Mutating a nanobody against an archaeal winged helix domain

A surface that mixes charged and greasy side chains poses a double problem: a binder must cover the nonpolar patches while finding partners for the polar groups it takes out of water. The target here, an ArnR1-like winged helix-turn-helix domain-containing protein from Archaea, presented such a surface to a 124-residue nanobody. All structures and binding outcomes described below were computed, and none was measured.

Target sequence: MTRDRRSKLDLYADILEAIKEKSRKTHIVYKANLNFKRCEDYLQELKDNGLIKVKAHSPLQWDVTEKGKEFLEKYDQLRDLLPR

Starting nanobody: QVQLQESGGGLVQAGGSLRLSCATSTHLSSGYAVAWFRQAPGKEREFVAVLYFSFDIIDYANSVKNRFTISRDNAKNTVYLQMNSLKPEDTAVYYCAAALYLEDFRDLREYGNWGQGTQVTVSS

A model of the two together, with the target as the first chain:
């Protein structure tokens, strides 16, 4: 079974939406259909690109930055242009 | 199974410094947290400091902030706790602990690997 055929942009959007809902890593793993290692790798990428930031350390929590919110807006706009 | 060994404890006068070491039996990859906890006689074990290998996250208990510094030497598989401006209230057995993919770094119940402890005694 091929569970993760999402583009990188789709994965980023899924993770950002999961963080907006509930910023705990366990929740992000569940909602974005990842495992812990992949989740940490993508969180590092998103942080390095300025799309998320650390909100708290104990427990570890994340916030979506203004750039991350802008990413989601543009992502949704691109999706809306595509035929269904 | 990773093994942890603390060293560097001892007797020191108030205002002095000590550096504790936590040597790990193997290299710890990203995703690990290594933390220091301490336990004074008659008290519960309490959080001191943590280094999370992912994201370069470091956190300290308020009581030791700006006096203690946690760090690591990747080549030596060792995490350090530099303790400066020591006070009699810092007297305790200090333990290092490790866990993988931890979210709540201050919760001692989430750590599955512990060292045997090293005594730190600060005289007035």
């Amino acid at each position: 079974m091929t569970r993760d055929r999402r583009s990188k942009l789709d994965l980023y959007a899924d993770i950002l939406e999961a963080i907006k809902e509930k910023s705990r890593k366990t929740h992000i793993v569940y909602k974005a259909n990842l495992n812990f290692k992949r989740c940490e790798d993508y969180l590092q990428e998103l942080k390095d690109n300025g799309l998320i930031k650390v909100k708290a350390h104990s427990p570890l929590q994340w916030d979506v930055t203004e750039k991350g919110k802008e990413f989601l807006e543009k992502y949704d706009q691109l999706r809306d242009l595509l035929p269904r | 199974q990773v093994q942890l060994q603390e060293s560097g404890g001892g007797l020191v006068q108030a205002g002095g410094s000590l550096r504790l070491s936590c040597a790990t039996s193997t290299h710890l990859s990203s995703g690990y947290a290594v933390a220091w906890f301490r336990q004074a006689p008659g008290k519960e074990r309490e959080f001191v400091a943590v280094l999370y290998f992912s994201f370069d996250i470091i956190d300290y208990a308020n009581s030791v902030k700006n006096r203690f510094t946690i760090s690591r030497d990747n080549a030596k598989n060792t995490v350090y706790l530099q303790m400066n401006s020591l006070k009699p209230e810092d007297t305790a057995v200090y333990y290092c602990a490790a866990a993988l993919y931890l979210e709540d770094f201050r919760d001692l119940r989430e750590y599955g690997n512990w060292g045997q402890g090293t005594q730190v005694t600060v005289s007035s």

Residues are numbered sequentially along each chain, without an antibody numbering scheme. The site spanned the target's helices (K25, T26, F36, K37, E40, L43, Q44, K47), strands (V54, W62) and loops (R24, H57 to L60), and the nanobody met it with its CDR2 and CDR3 loops. Each design carried a pair of nanobody mutations and was compared with the working design, the best so far.

Design 1. I57→Y + D104→S. In CDR2, I57 had rested against the target's H57 and L60, while D104 in CDR3 only grazed target S58 and P59. The design ranked worse than the start, and no reliable binding arrangement emerged. Tyrosine may have been too bulky for the space beside the target loop, though removing the aspartate could also have mattered.

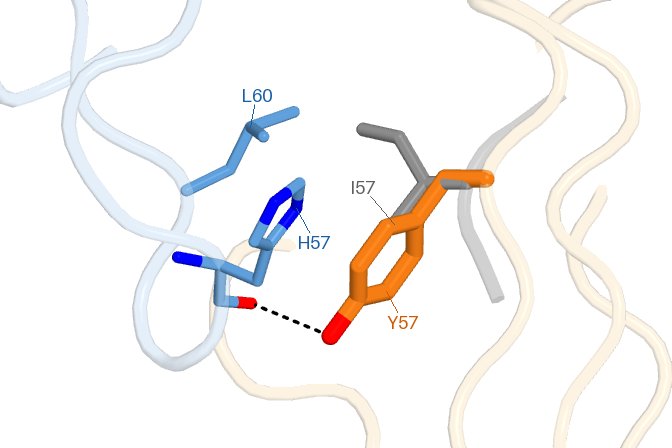
I57→Y near target H57 and L60, with the old side chain in gray, the new one in orange and target residues in blue. Each close-up shows one of several predicted models, with close polar atoms joined by dashes; the text goes by what most predictions agree on, which may be fewer bonds.

Design 2. F55→Y + I57→S. The ring of F55, in CDR2, had lain against target E40, L43, Q44, L60 and W62, near I57's contact with target H57 and L60. The predicted effect was negative, and the nanobody's placement was uncertain. Both mutations added a hydroxyl where there had been only hydrocarbon, which plausibly suited the target's leucines and tryptophan poorly.

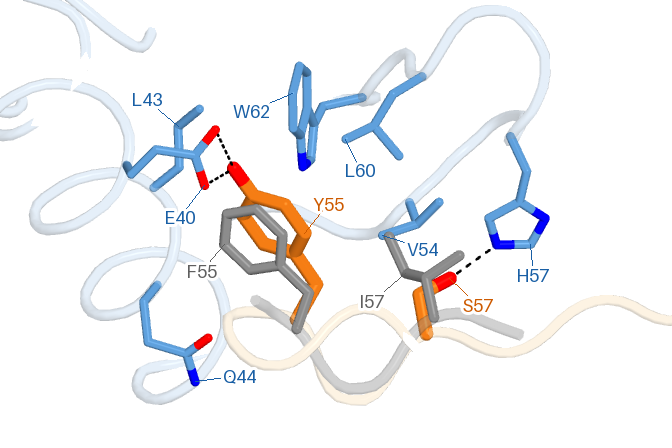
F55→Y + I57→S with target E40, L43, Q44, V54, H57, L60 and W62.

Design 3. I58→T + Y101→L. I58 in CDR2 had merely brushed target H57, whereas Y101 in CDR3 covered F36, K37 and E40 on a target helix. This was a poorer predicted binder, with no dependable model of the complex. Y101 had more to lose: a flat ring can lie across an aromatic neighbour and the carbon stems of charged side chains, a surface that leucine might not span.

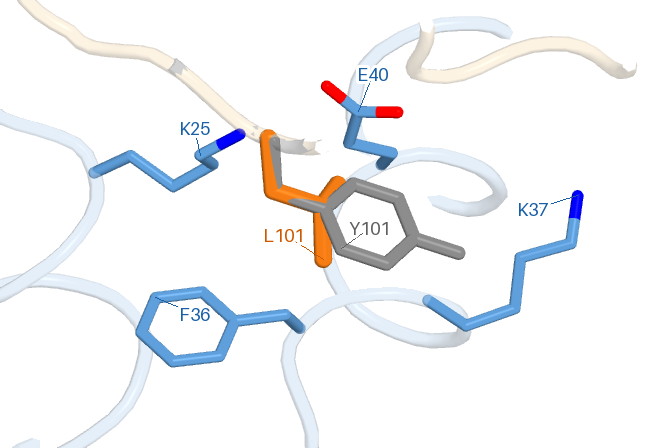
Y101→L with target K25, F36, K37 and E40.

Design 4. E103→D + F105→W. E103 in CDR3 had formed a salt bridge with target R24, hydrogen bonds to K25 and T26, and a backbone-to-backbone hydrogen bond with L60. Nearby, F105 leaned on target H57 and L60. The pair ranked worse and left the binding geometry unresolved. Aspartate keeps the charge but is one carbon shorter, so it may have fallen short of those partners, while tryptophan may have crowded the target loop.

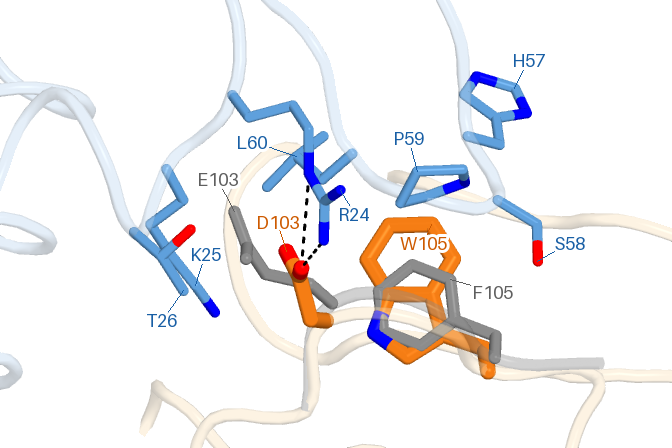
E103→D + F105→W with target R24, K25, T26 and H57 to L60.

Design 5. G31→K + L102→E. Both original residues had been marginal contacts, G31 in CDR1 with target E40 and L102 in CDR3 with target K25. The result was expected to be a weaker binder, and no convincing complex formed. Each new charge was opposite to that of its target neighbour, but a salt bridge needs suitable geometry to repay the cost of shedding water, and that may have been missing.

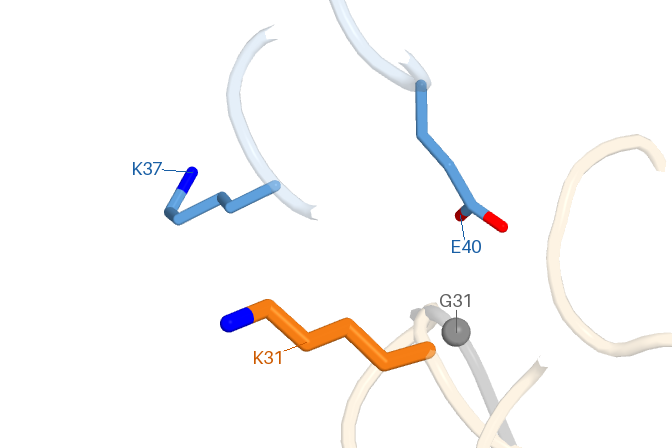
G31→K near target K37 and E40, with the variant laid onto the earlier design's pose.

Design 6. S54→K + I57→Y. The hydroxyl of S54 in CDR2 had hydrogen-bonded to target E40, and I57 sat against target H57 and L60. Again the predicted effect was negative, without a trustworthy pose. A long lysine probably could not reproduce serine's close approach to the carboxylate, although the tyrosine, shared with design 1, was an equally reasonable suspect.

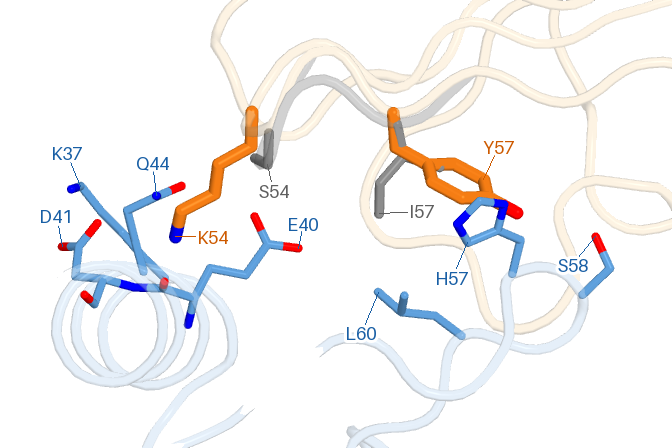
S54→K + I57→Y, laid onto the earlier design's pose, with target residues including E40, Q44, H57 and L60.

Design 7. S54→T + F55→Y. These conservative mutations altered the serine bonded to target E40 and the ring that touched target L43, W62 and their neighbours. The design ranked worse, and its contacts could not be established. F55→Y had now appeared in two poorer designs, suggesting that its hydroxyl was unwelcome, but threonine's extra methyl could also have disturbed the bond to E40.

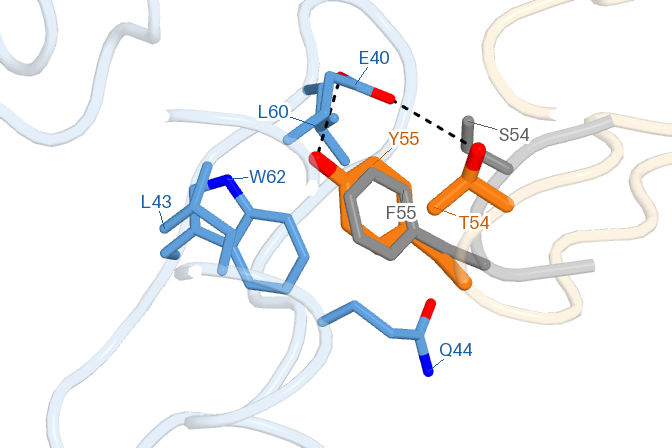
S54→T + F55→Y with target E40, L43, Q44, L60 and W62.

Design 8. F55→W + F105→W. Two phenylalanines were enlarged, F55 from the patch around target L43 and W62, and F105 from beside target H57 and L60. A poorer predicted binder resulted, with no settled position on the target. Larger rings can bury more surface only where there is room, and at least one of these sites may have lacked it.

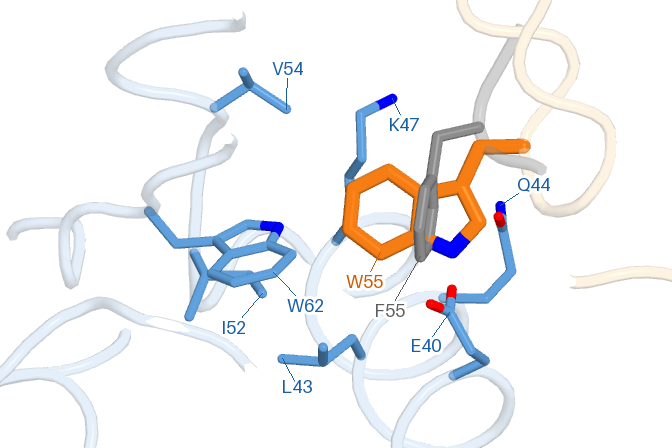
F55→W with target E40, L43, Q44, K47, I52, V54 and W62.

Design 9. Y52→W + R106→K. Y52 in CDR2 had hydrogen-bonded to both target K25 and E40, and R106 in CDR3 lay against target S58. This design was expected to bind more weakly and gave no credible pose. A tyrosine hydroxyl can both accept and donate hydrogen bonds, whereas tryptophan's ring NH only donates, so losing that bridge was the likelier cause. The starting nanobody remained the working design.

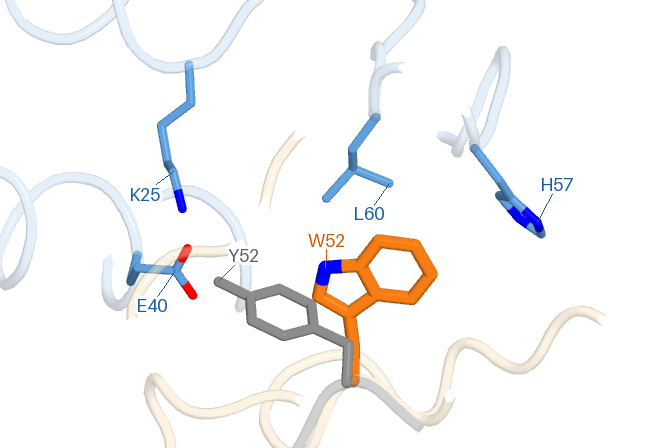
Y52→W with target K25, E40, H57 and L60.

Design 10. D104→I + R106→H. D104 had skimmed target S58 and P59, and R106 had packed against S58. The ranking was essentially unchanged. I104 settled onto target P59 and the nanobody's Y52 gained contact with target L60, while H106 kept only a faint touch on S58. Small gains and losses may have cancelled, and neither original charge seemed essential. The mutations were not carried forward.

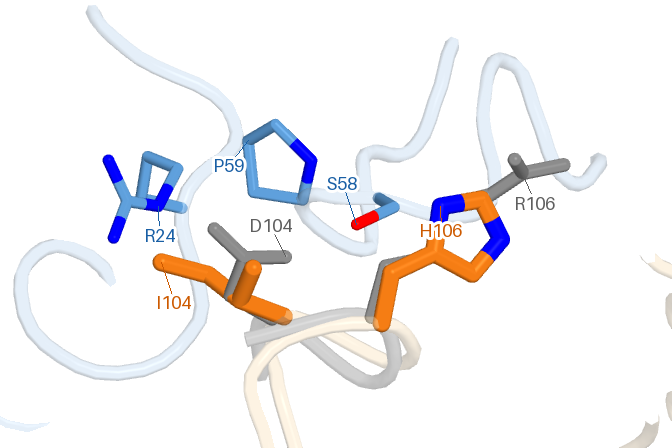
D104→I + R106→H with target R24, S58 and P59.

Design 11. S30→N + L102→A. S30 in CDR1 had made no lasting contact with the target, and L102 only brushed target K25. The modelled interface improved, and this became the working design. N30 still made no steady contact and A102 remained a light touch on K25, but the nanobody's D104 now packed against target P59. Trimming the leucine may have let CDR3 sit closer, although the contacts could not separate the two mutations.

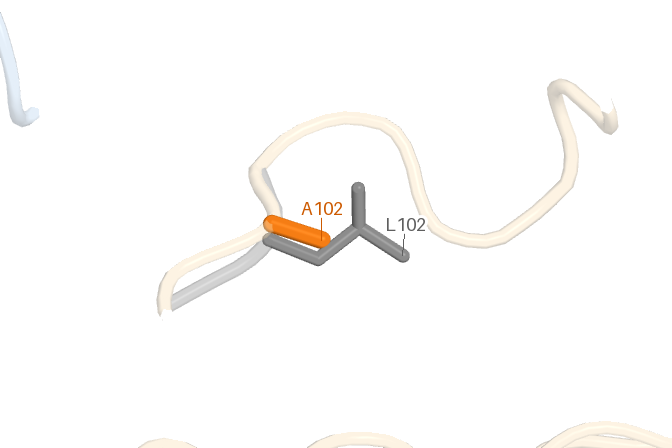
L102→A, with no target residue close enough to be drawn.

Design 12. I58→T + F105→L. In the working design, I58 grazed target H57 and F105 rested on target L60. The new design was a better predicted binder, and both mutations were kept. T58 stayed peripheral, while L105 packed against H57 as well as L60 and made a backbone-to-backbone hydrogen bond with H57. CDR2 contacts shifted too: Y52 reached target L60, I57 reached target V54, and F55 exchanged target L60 for K47. The smaller leucine plausibly let the two backbones meet, though the threonine may have contributed. Its presence here also pointed to Y101→L as the problem in design 3.

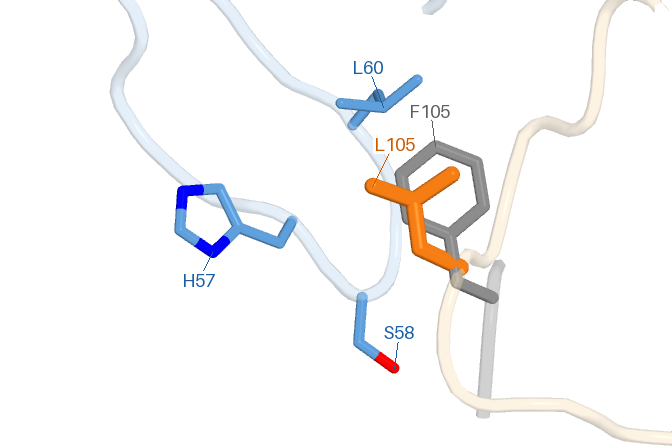
F105→L with target H57, S58 and L60.

Design 13. D59→N + A102→Y. By now D59 in CDR2 packed against and hydrogen-bonded to target H57, and the backbone of A102 hydrogen-bonded to target K25. The predicted effect was strongly negative, and the complex could no longer be modelled with confidence. Tyrosine may have overfilled position 102 and displaced its backbone, or neutral asparagine may have been a poorer partner for the histidine.

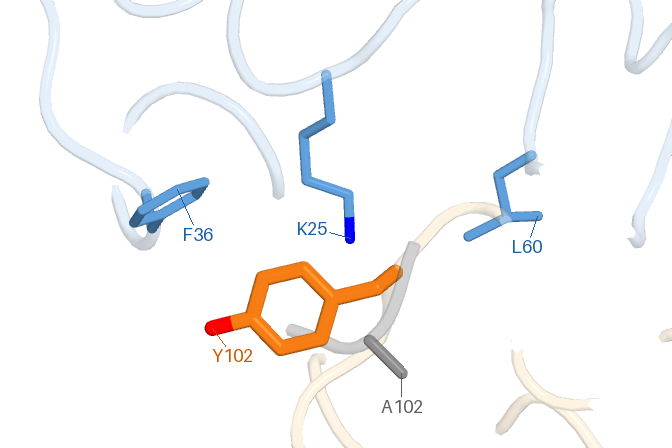
A102→Y, laid onto the earlier design's pose, with target K25, F36 and L60.

Design 14. A102→G + R106→N. A102 had offered its backbone to target K25, and R106 had lain along target S58. The design ranked far worse and had no well-defined pose. Glycine retains the same backbone hydrogen-bonding groups, so any harm from it probably came through added loop flexibility. Histidine had been tolerated at 106 in design 10, but that did not clear the smaller asparagine.

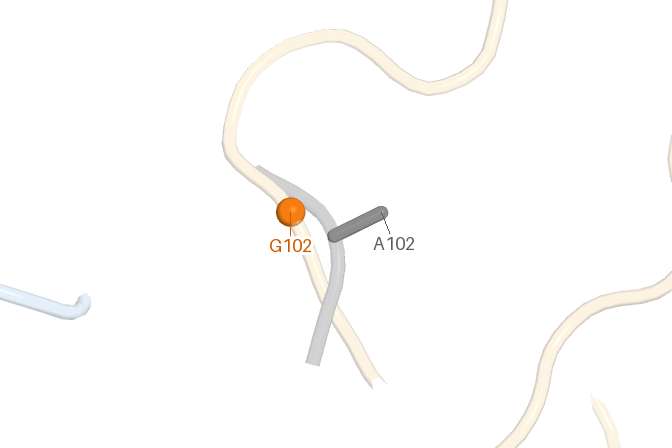
A102→G, laid onto the earlier design's pose, with no target residue close enough to be drawn.

Design 15. S54→A + E103→N. S54 had touched and hydrogen-bonded to target E40. E103 had held its salt bridge with target R24, along with contacts to K25, T26 and L60. The modelled interface deteriorated. A54 only grazed target E40 and Q44, and N103 retained just the backbone bond to L60. Losing the hydroxyl and the long acidic side chain together removed polar anchors from both CDR2 and CDR3, which likely explained the decline.

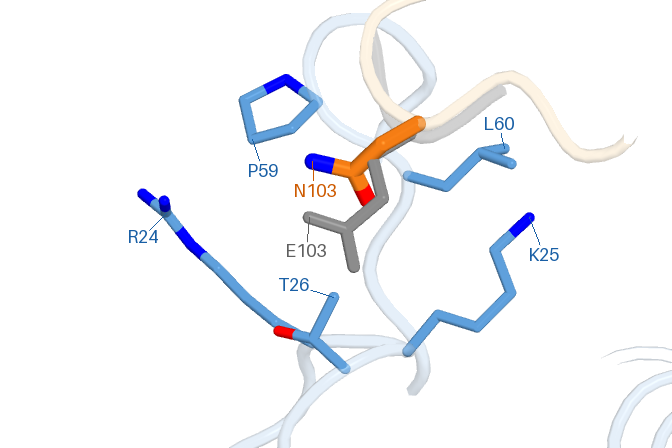
E103→N with target R24, K25, T26, P59 and L60.

Design 16. F53→W + Y111→F. Neither F53 in CDR2 nor Y111 in CDR3 had been in steady contact with the target. The pair was expected to be a much stronger binder and became the working design. The new residues made no steady contact either, so the interface did not explain the gain. Better support for the loops from within the nanobody was one possibility, and neither mutation could be credited alone.

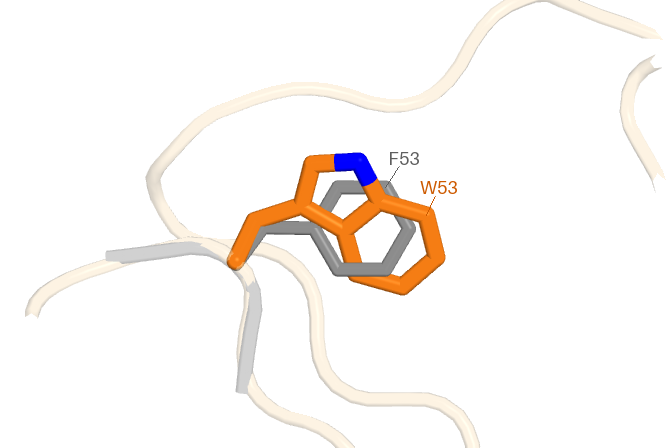
F53→W, with no target residue close enough to be drawn.

Design 17. G31→D + Y101→D. G31 had barely reached target E40, and Y101 had spread over target F36, K37 and E40. This was a much poorer predicted binder. D31 pressed against E40, while D101 kept its packing only with F36 and put its own negative charge close to E40. Elsewhere, the nanobody's Y52 lost its packing on E40, F55 its backbone bond to target Q44, and E103 its bond to target T26. Charge repulsion and the missing ring probably unsettled the wider interface.

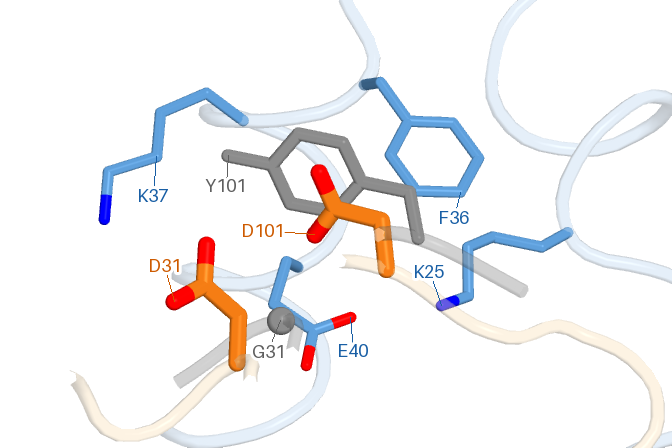
G31→D + Y101→D with target K25, F36, K37 and E40.

The best overall was design 16, which carried S30→N + F53→W + I58→T + L102→A + F105→L + Y111→F. It ranked far better than the start, and its interface was predicted with confidence.

Final nanobody: QVQLQESGGGLVQAGGSLRLSCATSTHLSNGYAVAWFRQAPGKEREFVAVLYWSFDITDYANSVKNRFTISRDNAKNTVYLQMNSLKPEDTAVYYCAAALYAEDLRDLREFGNWGQGTQVTVSS

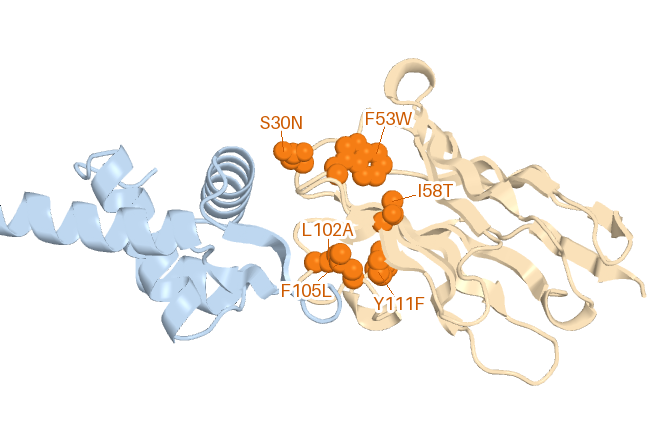
The whole final complex, with the target in pale blue, the nanobody in pale orange and side chains that differ from the start as orange spheres.

Because the mutations came in pairs, what this target wants from a binder has to be read from patterns. The predictions favored precisely placed polar groups: nanobody Y52 bridging target K25 and E40, a small hydroxyl at 54 for E40, aspartate at 59 for target H57, and a full-length glutamate at 103 for target R24, K25 and T26. Around these they favored phenylalanine at 55 on the patch formed by target L43, V54 and W62, isoleucine at 57 against target V54 and H57, and tyrosine at 101 across target F36, K37 and E40.

In CDR3, the preferred design had alanine at 102 and leucine at 105, with the backbone hydrogen-bonded to target K25, H57 and L60. Positions 104 and 106 appeared to allow some variation, and the pair W53 and F111 was favored despite making no steady contact. The predictions argued against enlarging the packed side chains at 52, 55, 57 and 105, making 55 or 57 more polar, shortening E103, placing glycine, glutamate or tyrosine at 102, and bringing acidic side chains up to target E40.